# Designing a minibinder for a BadM/Rrf2 regulator

The target is a BadM/Rrf2 family transcriptional regulator from Leptolyngbya boryana. Its binding site is mostly helical, combining a leucine-rich stretch with a patch of aromatic and charged residues.

Target sequence: MLASYHTQTFSRKKLLELLTPLSSILKVTMKQSSNSLSVPAKIEYALLALLELASQFDKATPLRIHDIAGRQPIPERYLEQIFNLLRRGGLVQGLRGAKGGYTLTREPRSITIAEIVTLITGEPIENRSSVNLERELLSEVWKQAQTASHEALQRCTLEDLVQRCAARKQKSSMFYI

Starting binder, 78 residues in two helices: DAEDKILEAAEKHVKRLTKMVKKEQKIYSRRMNRANKKGSFDLMDKAKKRFQSKIQKIYKMFQKMAKYFMKALEALQQ

Predicted starting complex, target first:
Amino acid sequence: MLASYHTQTFSRKKLLELLTPLSSILKVTMKQSSNSLSVPAKIEYALLALLELASQFDKATPLRIHDIAGRQPIPERYLEQIFNLLRRGGLVQGLRGAKGGYTLTREPRSITIAEIVTLITGEPIENRSSVNLERELLSEVWKQAQTASHEALQRCTLEDLVQRCAARKQKSSMFYI
Amino acid sequence: DAEDKILEAAEKHVKRLTKMVKKEQKIYSRRMNRANKKGSFDLMDKAKKRFQSKIQKIYKMFQKMAKYFMKALEALQQ
């Protein structure tokens, strides 16, 4: 009995040692790449860029695309496209000159995440015709989900995100002391 | 002896799945580099979705393999 117990424990331990490295890689990789609602890269990058502007809003310090790319791992080519949309949509304004860059046009507390998402996605190119009843029904179901998602995003502001980020950084600092 | 064969088979499968993960990581890196060079959000999103799908499939294979080998050890140690 004791010898059987020790043999069983040794074999299970050895199997777990074989499995653990791959299990860790897969779990980390899946957490980094998965969520229940996939966030398109364009929306993600726009939100990250706007967070950098919002964090500096009280200082009224313009940020250039180059500065934002240094703070977030976003290639400048993508930021150029995003800031064209943000400027045309009135969420940011450009300042010229050596001290130029971009600033928000409104306080972060007045800017909802829903507003940002709508601006970045634009009006979708609608299907030109829906002659199929089943497609029309599926479209109605998906619209209900989109409406619920939009309403949830309307309850969150850019200021809310800035404050949540600041709170998490404060927690991380306390662990290093 | 029979436990050793189970552990050897498990090690073989772990090595195979690890190679599959490394292959998919390399493909993902290459596709992301292409998307970045073109400045294409569509290519970036497609690369991310492909990678997520492939890794999820490998994870399911890993779970089945792990469950199979744990049960095989249990059966031998009754």

All structures and outcomes here come from computation, not experiment. Each step makes replacements in the baseline, the best binder so far.

## Step 1

Q: Assume A to G at position 35 is introduced. Is binding predicted to drop?

A: Yes, it is predicted to drop. At the end of helix 1, the binder's A35 makes a backbone hydrogen bond to target Y78. Glycine loses it, and neighbouring N36 loses its side-chain hold on that tyrosine. Glycine's flexibility may unsettle the helix end.

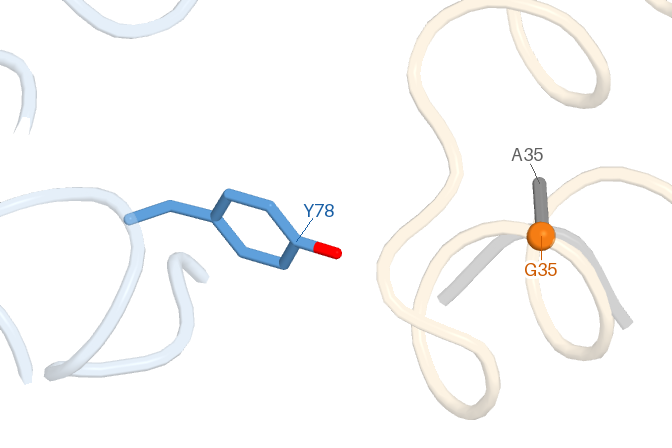
A to G at position 35 beside target Y78, with the old side chain gray, the new one orange and the target blue. The close-ups each come from a single predicted structure, whose polar contacts are dashed; only those that persist from model to model count as bonds in the text.

## Step 2

Q: Tighter or looser predicted binding after N to K at position 36, M to I at 65 and L to S at 73?

A: Looser. Binder position 36 gives up its hydrogen bonds to target Y78, and the small, polar S73 cannot match leucine's packing against target S11 and L15. Position 65 loses a faint contact with target L19, and binder V14 leaves target L22. No single replacement can be blamed.

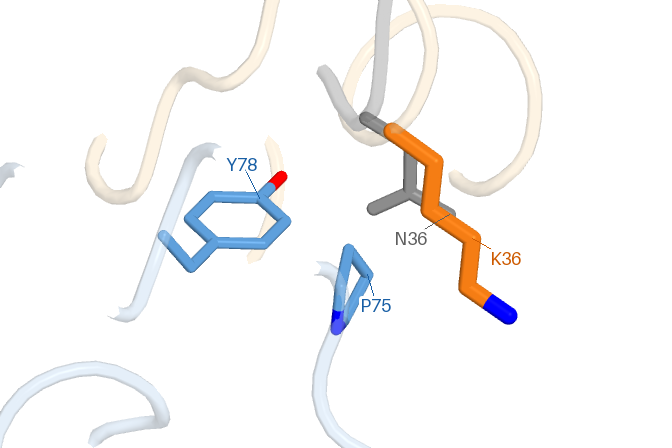
N to K at position 36, with target P75 and Y78.

## Step 3

Q: Would A to T at position 10 improve the baseline's predicted binding?

A: No, it is a lateral change. Alanine only grazes target L15, while threonine reaches L15, L18 and L19. Binder M65 also settles against target L19, but F69 leaves target L15, so gains and losses may cancel.

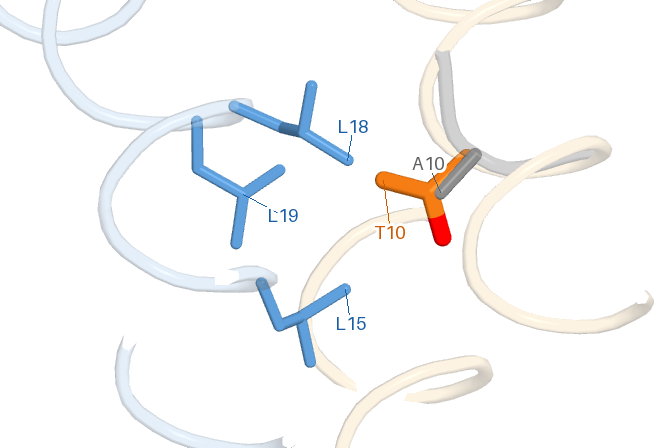
A to T at position 10, with target L15, L18 and L19.

## Step 4

Q: For predicted binding, is V to T at position 14 an improvement or a regression?

A: Neither; it performs on par. Threonine resembles valine in shape and still rests against target L22, although binder A66 loses contact with target L19.

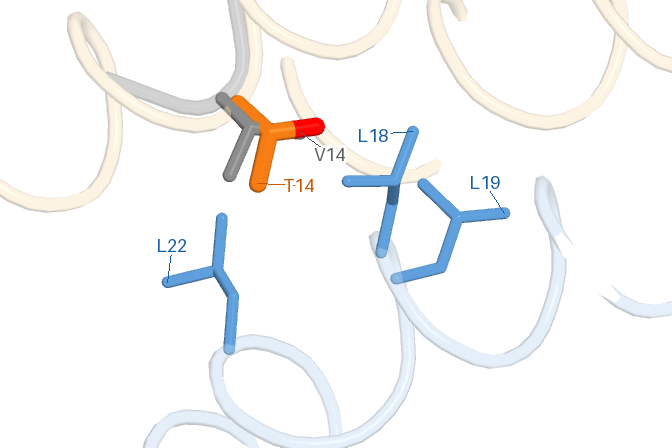
V to T at position 14, with target L18, L19 and L22.

## Step 5

Q: With N to D at position 36, F to V at 41 and Q to E at 52, is the binder predicted to lose grip?

A: Yes, its modelled grip loosens. The binder's F41, early in helix 2, nestles among target A41, K42, Y45, Y78, Q81 and I82. The smaller valine reaches only K42 and the tyrosines. Binder D36 loses the hydrogen bonds to target Y78, and E52 the one to target S33. A new salt bridge from binder D42 to target K42 apparently cannot compensate.

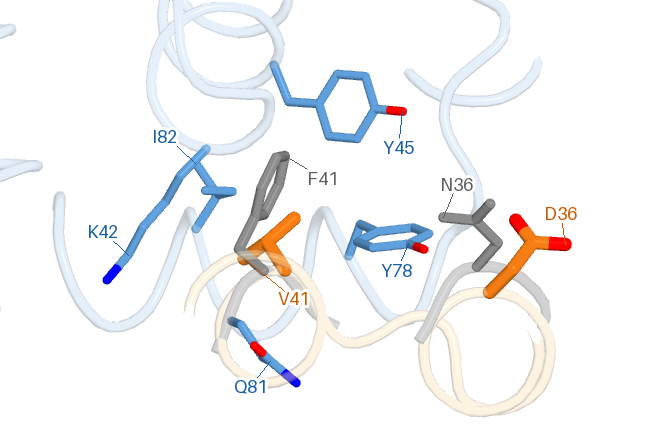
F to V at position 41 and N to D at 36, with the old binder overlaid on the new pose near target Y45, Y78 and I82.

## Step 6

Q: Can Q to N at position 25, M to F at 70 and Q to N at 77 be regarded as beneficial for predicted engagement?

A: No, together they are inconsequential. The binder's F70 extends methionine's contacts to target L16 and L19, and N77 adds a hydrogen bond to target Q8. Possibly offsetting this, position 25 loses faint contacts and binder E74 loses its salt bridge to target R12.

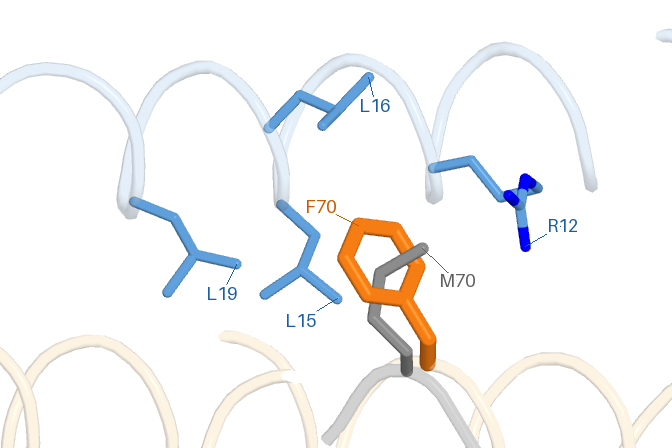
M to F at position 70, with target R12, L15, L16 and L19.

## Step 7

Q: Assume Q to N at position 77 is introduced alone. Is binding predicted to drop?

A: No, it is predicted to stay level. Near the binder's C terminus, the shorter amide still touches target Q8. Binder Q52's hydrogen bond to target S33 and E74's bridge to target R12 disappear, suggesting neither is essential.

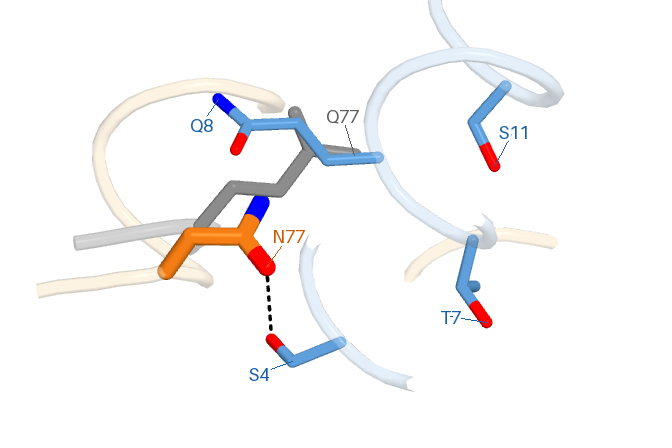
Q to N at position 77, with target T7, Q8 and S11.

## Step 8

Q: Tighter or looser predicted binding after K to V at position 37, F to Y at 41 and L to A at 73?

A: Looser. Binder V37 keeps the backbone hydrogen bond to target R77, but Y41 loses target Q81 and I82, perhaps because its hydroxyl fits poorly. Binder A73 only brushes target L15, and V14 again leaves target L22. Any of these losses could contribute.

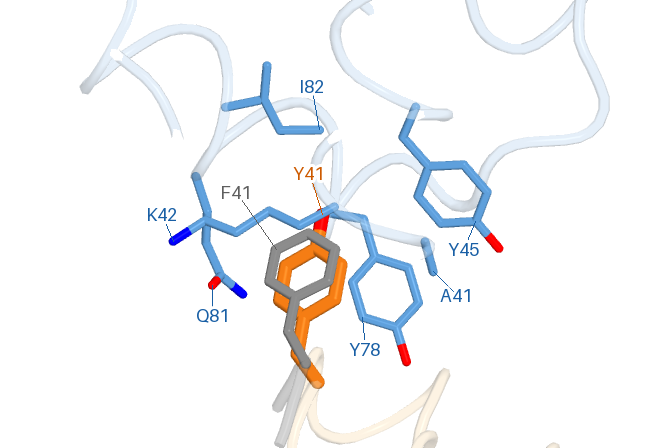
F to Y at position 41, with target Y45, Y78, Q81 and I82.

## Step 9

Q: Would K to R at position 19, Q to R at 52 and E to D at 74 improve the baseline's predicted binding?

A: No, this is a sideways move. Binder position 19 stays clear of the target, and D74 preserves the bridge to target R12. Arginine at 52 gives up glutamine's hydrogen bond and skims target S33 and S34, with little apparent cost.

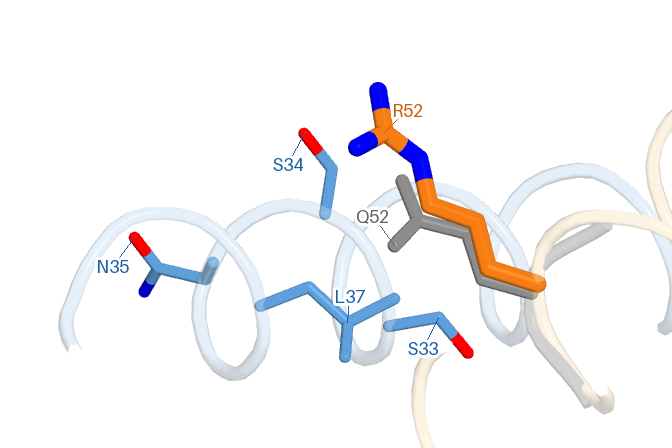
Q to R at position 52, with target S33 and S34.

## Step 10

Q: For predicted binding, is K to E at position 37 an improvement or a regression?

A: Neither. This position bonds to target R77 through the backbone, which probably explains why reversing the side chain's charge matters so little.

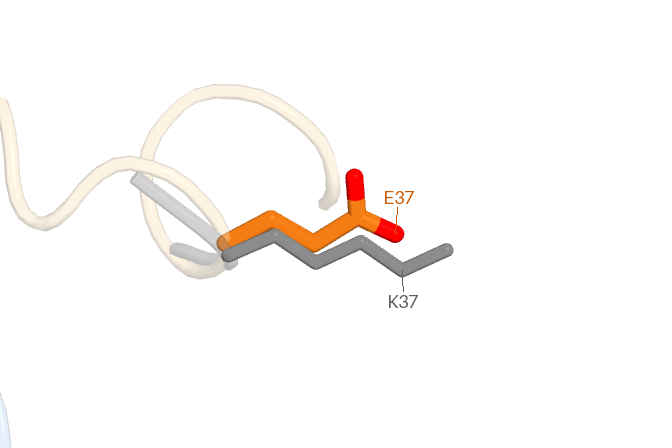
K to E at position 37, with no target residue close enough to be drawn.

## Step 11

Q: With E to D at position 74 alone, is the binder predicted to lose grip?

A: No, its modelled grip stays the same. Aspartate is shorter but still pairs with target R12. Binder Q52 again sheds its hydrogen bond to target S33 without evident harm.

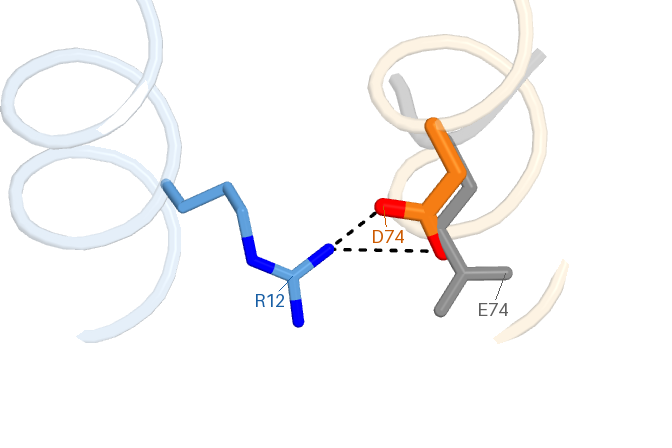
E to D at position 74, with target R12.

## Step 12

Q: Can M to L at position 44 be regarded as beneficial for predicted engagement?

A: Yes, it is beneficial, and L44 joins the baseline. Both side chains lie against target A41, Y45 and Y78, so the contacts do not explain the gain. The branched, less flexible leucine may fit this aromatic patch more snugly.

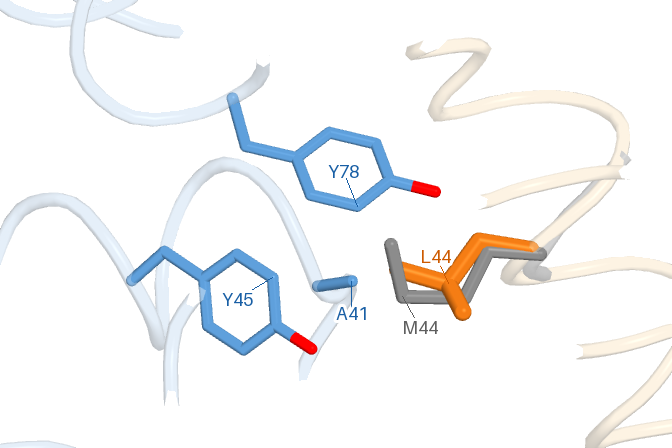
M to L at position 44, with target A41, Y45 and Y78.

## Step 13

Q: Assume E to N at position 3, V to Y at 14 and Q to F at 25 are introduced. Is binding predicted to drop?

A: Yes, it is predicted to drop sharply. Binder N3 touches target S11 but lacks glutamate's hydrogen bond. Binder Y14 reaches target L18 as well as L22, and F25 grazes target T29. Bulky rings may crowd helix 1 against the target, though the contacts reveal no clear cause for so large a fall.

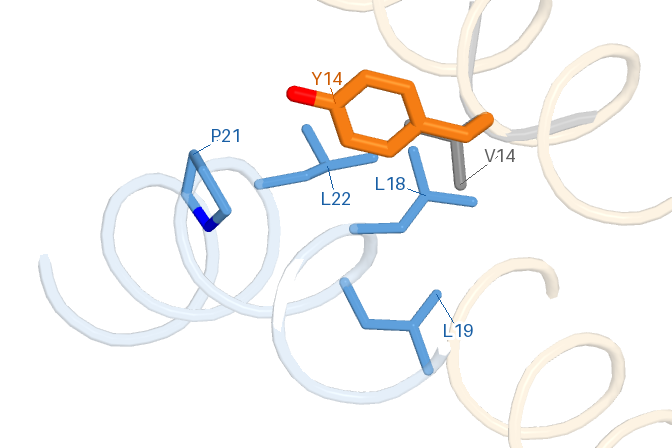
V to Y at position 14, with target L18, L19, P21 and L22.

## Step 14

Q: Tighter or looser predicted binding after F to H at position 51?

A: Neither, really, so the baseline keeps phenylalanine. Both rings lean on target T29, which seems to tolerate a more polar partner.

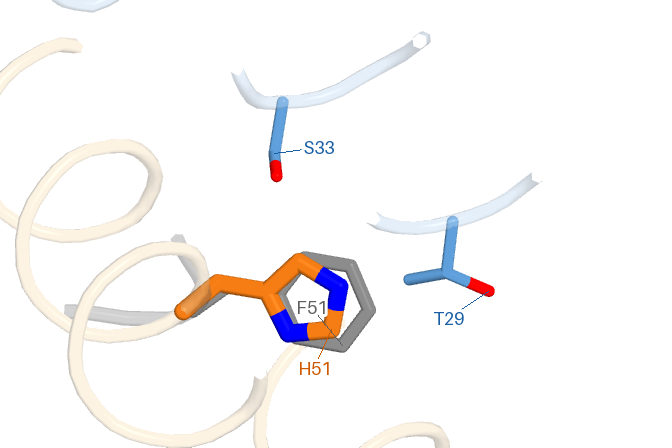
F to H at position 51, with target T29 and S33.

## Step 15

Q: Would K to R at position 48, F to H at 51 and Y to N at 59 improve the baseline's predicted binding?

A: Yes, and all three are carried forward. Binder R48 keeps lysine's salt bridge to target E44 and trades contact with target L37 for a hydrogen bond to target Y45. Binder H51 now only brushes target T29, N59 retains target L26 and M30 but loses K27, and Q56 leaves target M30. Arginine's broad, hydrogen-bonding head is a plausible contributor, but it is never tested alone.

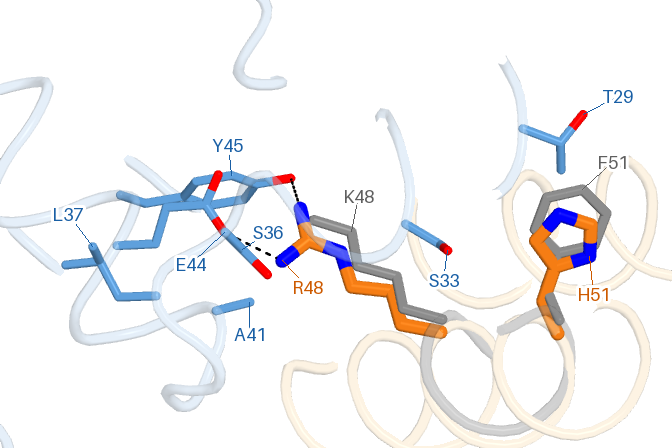
K to R at position 48 and F to H at 51, with target T29, S33, L37, E44 and Y45.

## What this target wants

The best design carries L44, R48, H51 and N59. It is predicted to bind far better than the starting binder, with a confidently modelled interface.

Final sequence: DAEDKILEAAEKHVKRLTKMVKKEQKIYSRRMNRANKKGSFDLLDKARKRHQSKIQKINKMFQKMAKYFMKALEALQQ

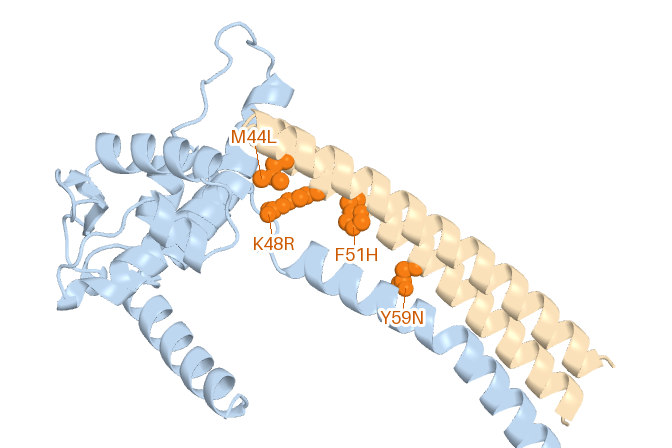
The final complex, with the target pale blue, the binder pale orange and the replaced side chains as orange spheres.

Around target Y45 and Y78, the predictions favor phenylalanine at binder position 41, leucine at 44 and hydrogen bonds from A35 and N36. Arginine at 48, pairing with target E44, belongs to the best combination. Along the target's leucine-rich stretch, the model places hydrophobic binder residues L7, V14, L17, F62, F69 and L73, although most are never varied. Positions 37, 51, 52, 74 and 77 tolerate some change.

The predictions argue against glycine at 35. Less certainly, because these replacements come in groups, they discourage changing N36 or F41, shrinking L73, and combining large rings at 14 and 25 with the loss of E3.